Researcher: The target is endoribonuclease YbeY from the Parcubacteria group.

Target sequence: MPPFTLSTTIKNYPKQIPYETIKNDILGKRYSLSFTLVGKNRAQKINQTTRKKDYAPNVLSFPLDINCGEIVLCPEVARPEAKDFSLTKDGYIAFLFIHGLLHLKGYDHGDTMEKLERRYVSKYSLV

Starting minibinder: RRRPRRWRRVRALIVYPDGTIAAAELTISPADAERVDPDDGDALDLLVPSPDGSTLEPAVVLPLVFLQ

Computed backbone of the complex, before any changes:
């Protein structure tokens, strides 16, 4: 399995963010990650089916096997939310990607996860 | 005029009846492929191999992207 795959049904997403480098930093090079960018309708259907929620999420993480996972991210949902976090649209998408990686690493929402998120955002100068 | 419709390969999430989630590459029919075009996120109800591969069972297939 490849260590990192980026797939997309959408054209407009931040291409300058070093997704694979960040993935390797958080999960390690031996972790196999598939990162998929989707539109709002597909994100909503995935959330409805997997979590029974009727909205389109900004990001979802799926641990699939030991050292294997999927992150599904919806830039269409994410971009309008960026201002609420004082980030650029691209910075917020990178932040959500980091958020998804930390979930795959086993963290839950809370102070520890928030500190790690801030650390990685700072490390890669995301904003 | 009409182009030949083809079976398509997709990468998808598979949600089994017990709630287990897996990922796989599947080949889906032309009719199913039309329901899951790039901008439409329809789920498919398909018979797929069980996680251990011993049986076929109904599952919800959530296509992520078309391959190739």
């Amino acid at each position: 399995m490849p260590p990192f795959t980026l797939s997309t049904t959408i054209k407009n997403y931040p291409k300058q963010i070093p997704y694979e480098t960040i993935k390797n930093d958080i999960l390690g090079k031996r972790y196999s990650l598939s990162f998929t960018l989707v539109g709002k309708n597909r994100a909503q259907k995935i959330n409805q089916t997997t979590r029974k929620k009727d909205y389109a999420p900004n990001v979802l993480s799926f641990p699939l096997d030991i050292n294997c996972g999927e992150i599904v991210l919806c830039p269409e949902v994410a971009r309008p939310e960026a201002k609420d976090f004082s980030l650029t649209k691209d910075g917020y998408i990178a932040f959500l990607f980091i958020h998804g990686l930390l979930h795959l690493k086993g963290y839950d929402h809370g102070d520890t996860m928030e500190k790690l998120e801030r650390r990685y955002v700072s490390k890669y100068s995301l904003v | 005029r009409r182009r030949p419709r083809r079976w398509r390969r997709v990468r998808a999430l598979i949600v089994y009846p017990d709630g287990t989630i897996a990922a796989a590459e599947l080949t889906i029919s032309p009719a199913d492929a039309e329901r899951v075009d790039p901008d439409d996120g329809d789920a498919l109800d398909l018979l797929v191999p069980s996680p251990d591969g011993s049986t076929l069972e109904p599952a919800v297939v959530l296509p992520l992207v078309f391959l190739q």

Modeller: All structures and binding effects here are computer predictions, not measurements.

Researcher: What happens when binder Ile21 changes to Met?

Modeller: Predicted affinity falls. From the second strand, either side chain rests against the target's Thr50 and Phe62. Elsewhere, binder Leu64 gains target Thr36, while binder Val60 loses target Thr49. The stiffer, branched isoleucine may fit this patch better, and the starting design remains the running best.

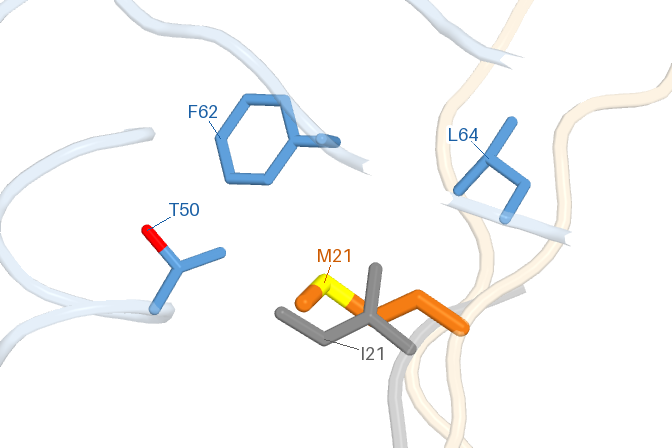
Ile21 to Met beside target Thr50, Phe62 and Leu64, with the old side chain gray, the new one orange and target residues blue. Each close-up shows one of several predicted models, with close polar atoms joined by dashes; the discussion ignores those that don't recur across predictions.

Researcher: What about Val15 to Ala together with Ala23 to Ile?

Modeller: That design ranks far lower. Originally, binder Val15 lies against target Thr49, and binder Ala23 grazes target Leu64. The mutant cannot be placed reliably on the target, so its contacts are unknown. Shrinking one strand residue could leave a gap and enlarging the other could cause crowding, but the trial cannot separate them.

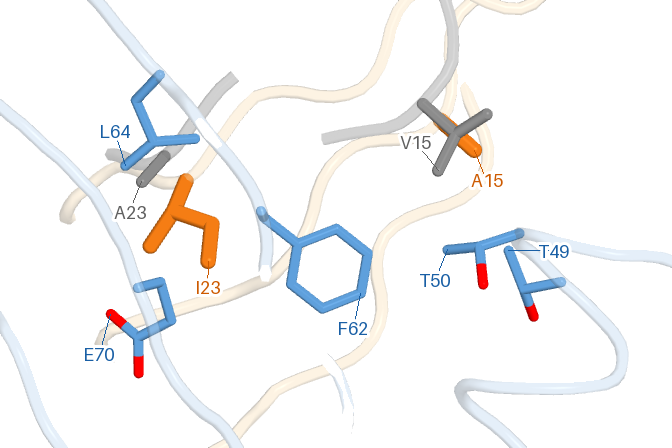
Val15 to Ala and Ala23 to Ile, with target Thr49, Thr50, Phe62, Leu64 and Glu70.

Researcher: And Leu62 to Glu, in the binder's fourth strand?

Modeller: It is predicted to diminish binding. The leucine sits against Lys45, Ile46 and Thr49 of a target helix. Glutamate keeps the latter two, hydrogen-bonds to Thr49 and forms a salt bridge with target Arg42. Those polar gains may not repay the cost of stripping water from a charged group beside Ile46.

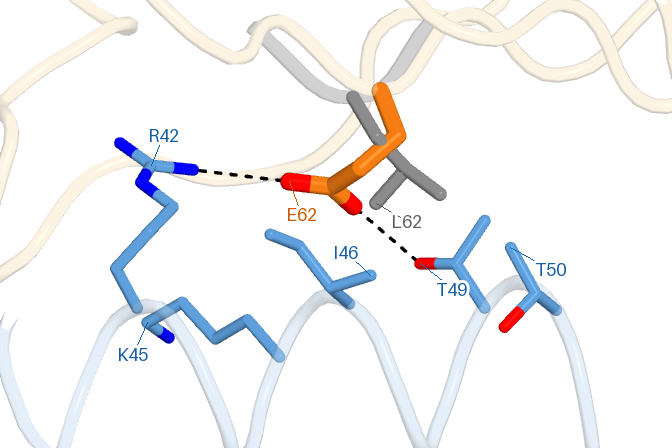
Leu62 to Glu, with target Arg42, Lys45, Ile46, Thr49 and Thr50.

Researcher: How does Gly41 to Ala fare?

Modeller: Predicted affinity rises, making this the running best. The glycine, in a binder loop, only brushes the target's Asn41, Arg42 and Lys45, whereas alanine settles against Asn41 and Arg42. Its methyl group probably fills a small space and may also steady the loop.

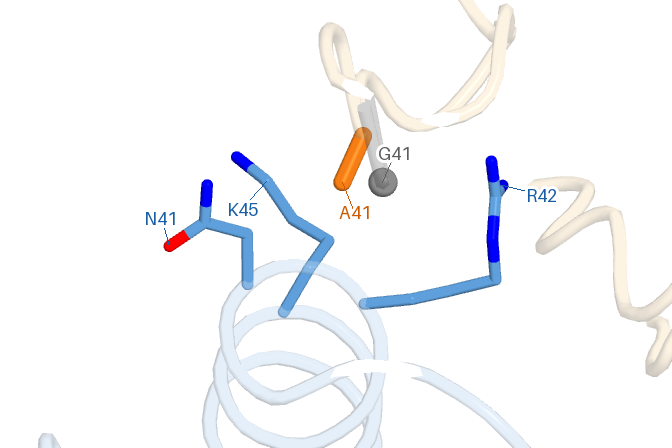
Gly41 to Ala, with target Asn41, Arg42 and Lys45.

Researcher: What does Arg11 to Lys do in the binder's first strand?

Modeller: It is predicted to be tolerated, with no real change in rank. Arginine hydrogen-bonds to target Ser34 and forms a salt bridge with target Glu70. Lysine gives up that bridge but hydrogen-bonds to the target's Ser7, Ser34 and Thr36. The two polar arrangements seem comparable, and Arg11 stays.

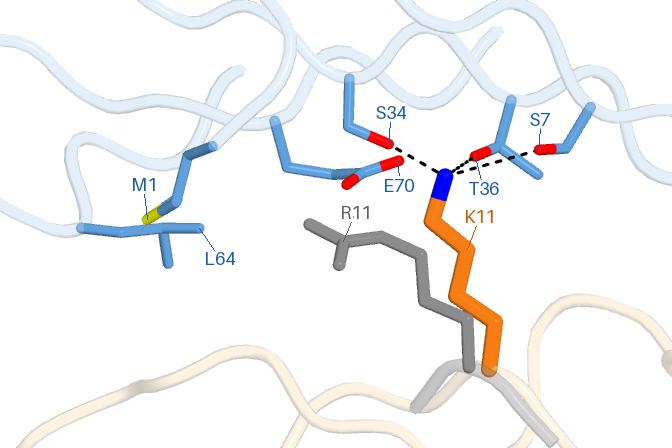
Arg11 to Lys, with target Ser7, Ser34, Thr36 and Glu70.

Researcher: Suppose Val36 to Leu is paired with Asp40 to Arg?

Modeller: Predicted binding is much weaker. Val36, in the binder's helix, makes a backbone hydrogen bond to target Arg42, which leucine loses. Binder Asp40 has no lasting target contact, but its replacement picks up a backbone bond to Arg42. Binder Leu62 also loses target Lys45. Extra bulk or added positive charge near Arg42 could be responsible, and neither mutation is kept.

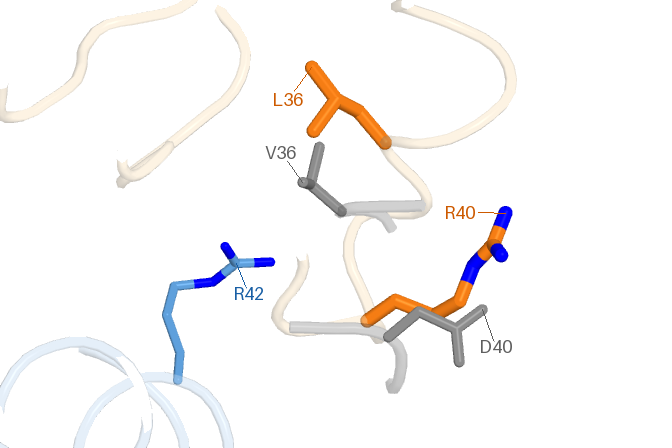
Val36 to Leu and Asp40 to Arg, with target Arg42.

Researcher: What comes of Asp39 to Phe?

Modeller: The design ranks lower. Both versions of this binder loop residue only skim target Asn41, so the contacts do not explain the drop. An aromatic ring may simply be ill suited to a polar spot that offers it little to lie against.

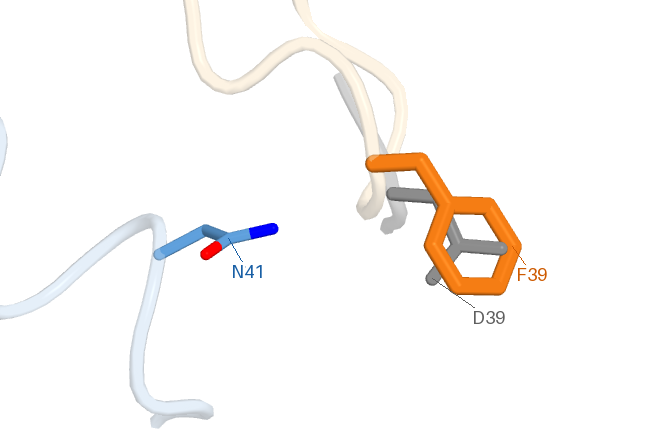
Asp39 to Phe, with target Asn41.

Researcher: And binder Leu64 to Pro?

Modeller: That is predicted to be very damaging. Leucine leans on target Glu70, while proline holds no steady contact. Although binder Pro63 now lies against target Arg42, binder Val36 loses its backbone bond to that arginine and binder Leu62 loses target Lys45. Proline lacks a backbone NH and restricts the chain's shape, so it probably distorts the fourth strand.

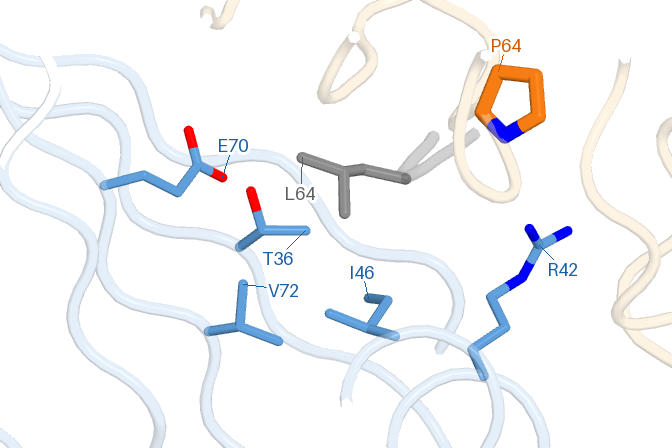
Leu64 to Pro, with target Thr36, Arg42, Ile46, Glu70 and Val72.

Researcher: How about Leu64 to Met?

Modeller: Predicted affinity is essentially unchanged, so leucine stays. Methionine keeps target Glu70 and also reaches the target's Thr36, Val38, Ile46 and Val72. Binder Leu13 gains target Ile46, while binder Val60 loses target Thr49. The site appears to accept a flexible hydrophobic chain, but touching more residues brings no clear advantage.

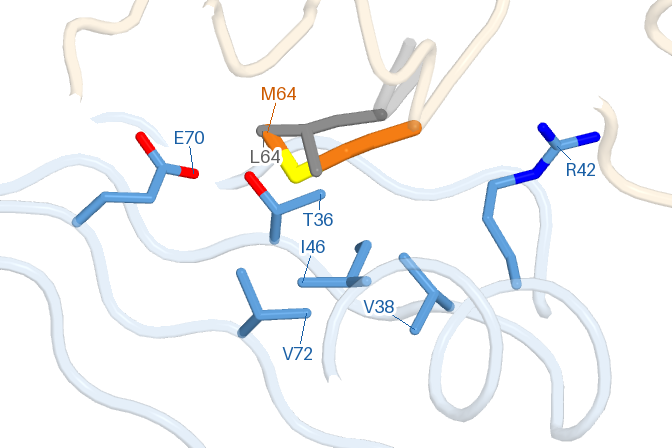
Leu64 to Met, with target Thr36, Val38, Ile46, Glu70 and Val72.

Researcher: What about Tyr16 to Phe with Val60 to Thr?

Modeller: Together they are predicted to diminish binding. Neither aromatic residue at binder position 16 engages the target consistently. In the fourth strand, threonine meets target Thr49 as valine does, but binder Leu62 loses target Lys45. Swapping a methyl for a hydroxyl may spoil a nonpolar contact, though an indirect effect from position 16 is also possible.

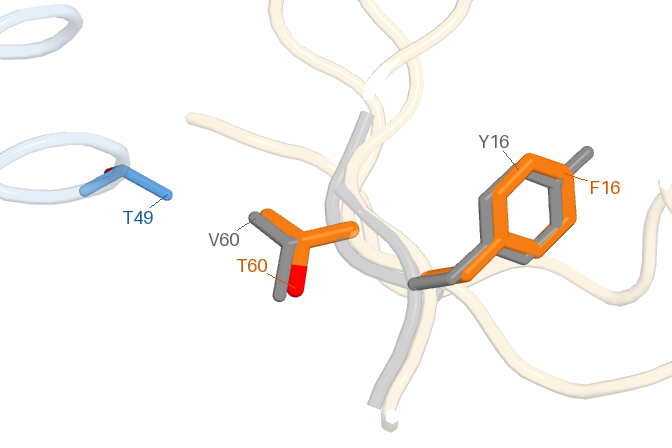
Tyr16 to Phe and Val60 to Thr, with target Thr49.

Researcher: And Pro38 to Asp with Pro63 to Val?

Modeller: Predicted binding is stronger, and this becomes the running best, with Ala41 retained. Binder Pro38 makes only glancing contact with target Arg42, whereas aspartate forms a salt bridge with it from the loop. Binder position 63 keeps its backbone hydrogen bond to the same arginine. The charge pairing is a plausible cause, but valine also suits a strand better than proline, so neither mutation can take sole credit.

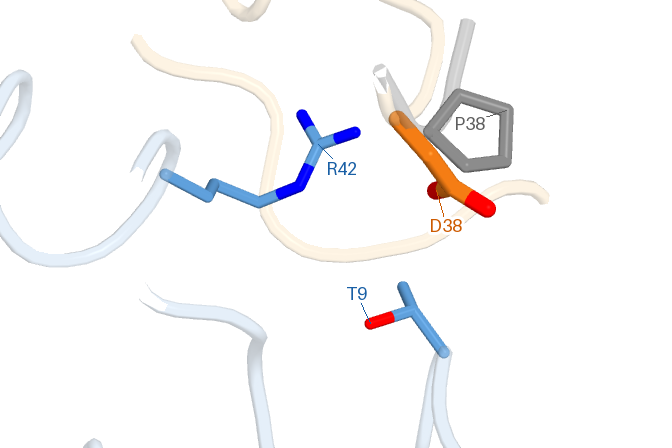
Pro38 to Asp, with target Thr9 and Arg42.

Researcher: What does Ser54 to Arg do?

Modeller: It ranks about level and is not carried forward. Neither side chain makes a lasting target contact from this binder loop, so the new charge presumably has nothing to act on.

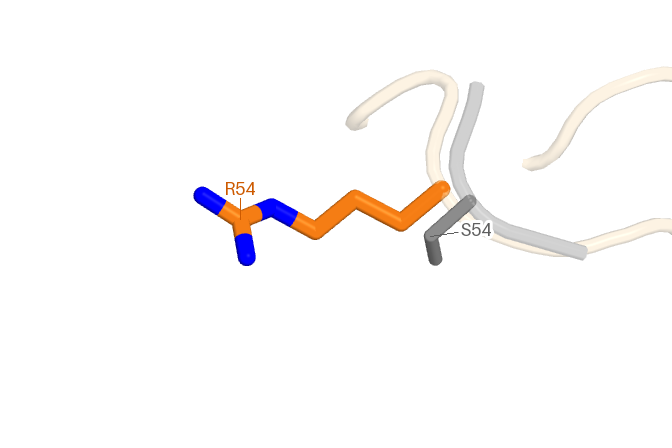
Ser54 to Arg, with no target residue close enough to be drawn.

Researcher: What if binder Leu62 changes to Phe?

Modeller: Predicted affinity falls sharply. The ring meets the same target residues as leucine, Lys45, Ile46 and Thr49, but the surroundings shift. Binder Asp39 loses a backbone bond to target Asn41, and binder Ala41 and Leu64 lose target Arg42 and Glu70, respectively. New contacts appear, including a backbone bond from binder Asp40 to target Lys45, without making up the difference. Taken with the glutamate trial, this suggests the site wants a nonpolar side chain of about leucine's size.

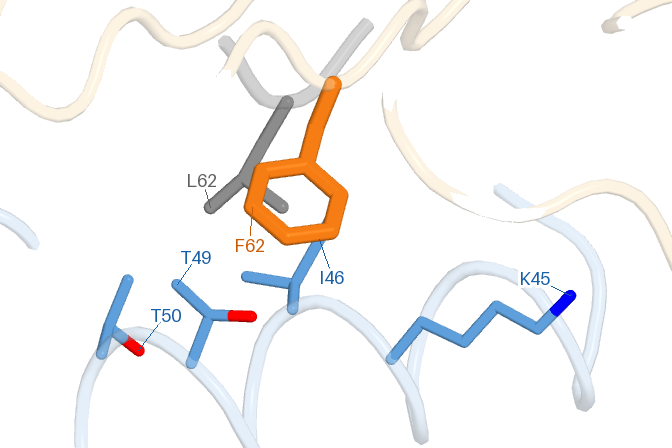
Leu62 to Phe, with target Lys45, Ile46, Thr49 and Thr50.

Researcher: How does Ala41 to Gln compare?

Modeller: It ranks far lower. Alanine's contacts with the target's Asn41 and Arg42 disappear, and glutamine finds no steady replacement, although binder Leu64 gains a backbone bond to Arg42 and binder Val65 gains target Thr8. Since alanine also outranks glycine, the space seems to suit a methyl group but not a long polar chain.

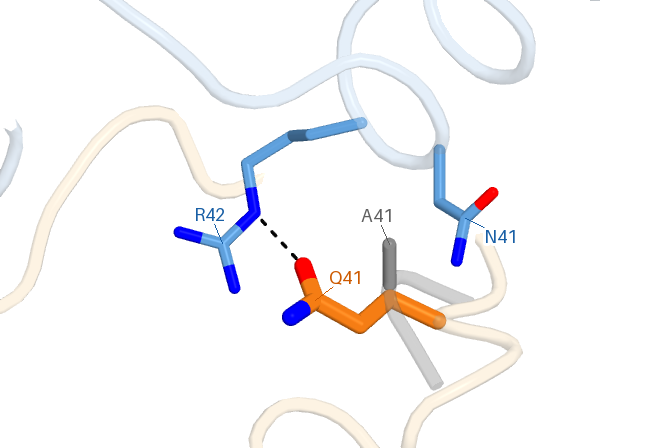
Ala41 to Gln, with target Asn41 and Arg42.

Researcher: And Val63 to Gly?

Modeller: Predicted binding is far weaker. Binder Val63 hydrogen-bonds to target Arg42 through its backbone, and the glycine variant yields no trustworthy bound structure. Glycine has the atoms for that bond but is much more flexible. Both proline and valine support it, so the position probably needs a residue that restrains the chain.

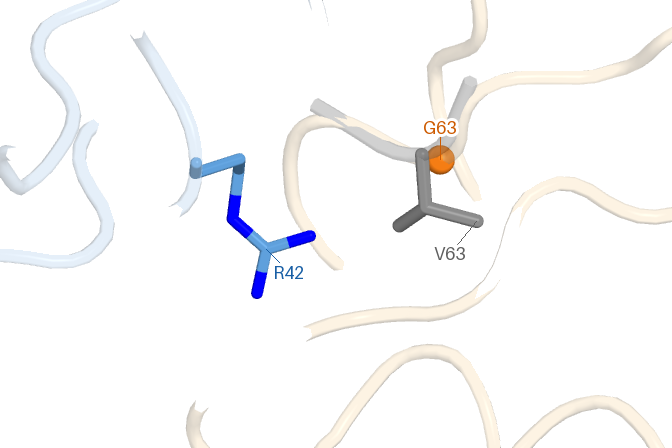
Val63 to Gly, with target Arg42.

Researcher: What happens with Val36 to Ala?

Modeller: It is predicted to boost binding and joins the running best. The binder's backbone bond to target Arg42 is there before and after, so the contacts offer no direct explanation. Alanine favors helices more than valine does, and its smaller size may ease the fit. The earlier leucine result is consistent with a preference for small residues, though that trial included a second mutation.

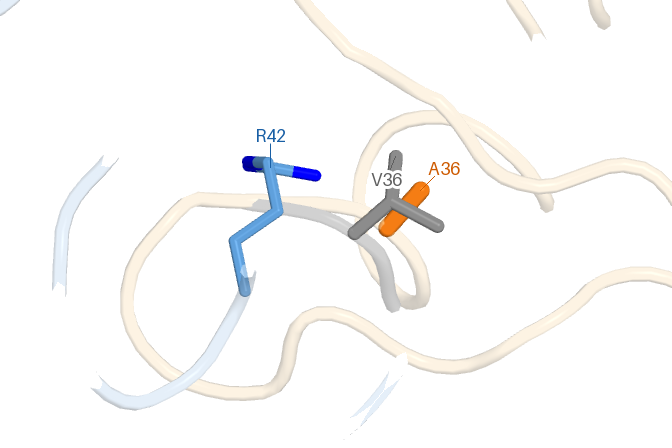
Val36 to Ala, with target Arg42.

Researcher: What does Arg11 to Lys do in this background?

Modeller: Predicted affinity holds steady, and arginine is retained. Lysine again gives up the salt bridge to target Glu70, this time hydrogen-bonding to the target's Ser7 and Ser34. That particular bridge appears dispensable when other polar partners are available.

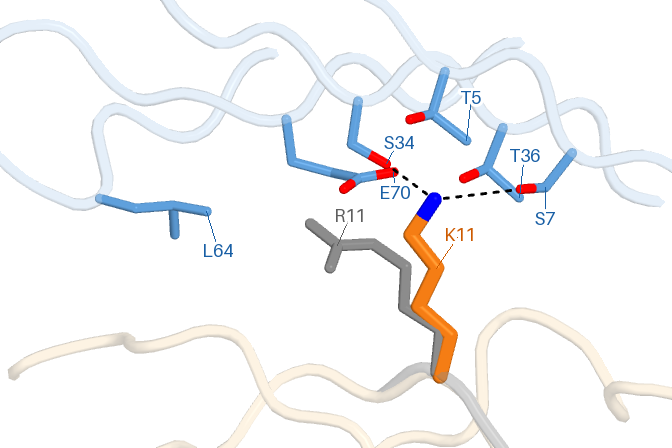
Arg11 to Lys, with target Ser7, Ser34, Thr36 and Glu70.

Researcher: And Asp39 to Ser?

Modeller: The mutation is predicted to be tolerated but brings no gain, so aspartate stays. Both binder residues hydrogen-bond to target Asn41 through the backbone, which needs no side-chain charge. Given the phenylalanine result, a small polar residue seems to suit this position.

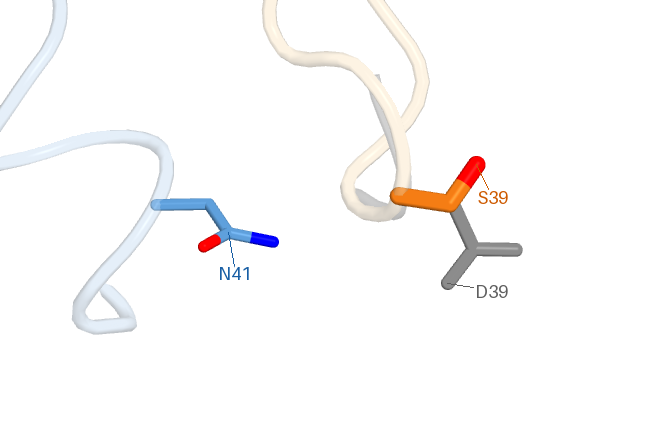
Asp39 to Ser, with target Asn41.

Researcher: Which design comes out best overall?

Modeller: The one carrying Val36 to Ala, Pro38 to Asp, Gly41 to Ala and Pro63 to Val. It ranks far higher than the start, and its interface is predicted with confidence.

Final sequence: RRRPRRWRRVRALIVYPDGTIAAAELTISPADAERADDDDADALDLLVPSPDGSTLEPAVVLVLVFLQ

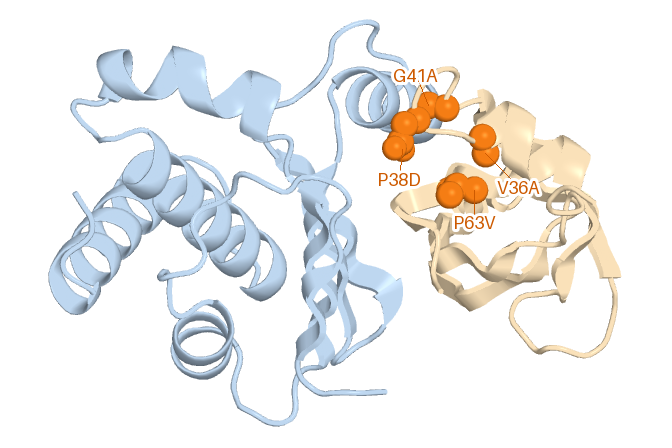
The final complex, with the target pale blue, the binder pale orange and side chains that differ from the start as orange spheres.

Researcher: What does this target want from a binder?

Modeller: The predictions favor a close fit around target Arg42, where all four retained mutations make contact. Binder positions 36 and 63 offer it backbone hydrogen bonds, with alanine preferred at 36 and a chain-restraining residue such as valine at 63. Binder Asp38 supplies a salt bridge, though its benefit is seen only alongside Val63. Beside target Asn41, the binder does best with alanine at 41 and a small polar residue at 39.

The target's Ile46, Thr49, Thr50 and Phe62 are best met by medium-sized nonpolar side chains, as in binder Ile21, Val60 and especially Leu62. Binder position 64 accepts leucine or methionine near target Glu70, and position 11 accepts arginine or lysine at target Ser34.

In the binder, the predictions argue against methionine at 21, a ring at 39, a long polar chain at 41, glutamate or phenylalanine at 62, glycine at 63 and proline at 64. They favor side chains that fit the available space and preserve the backbone's shape over those that merely add contacts.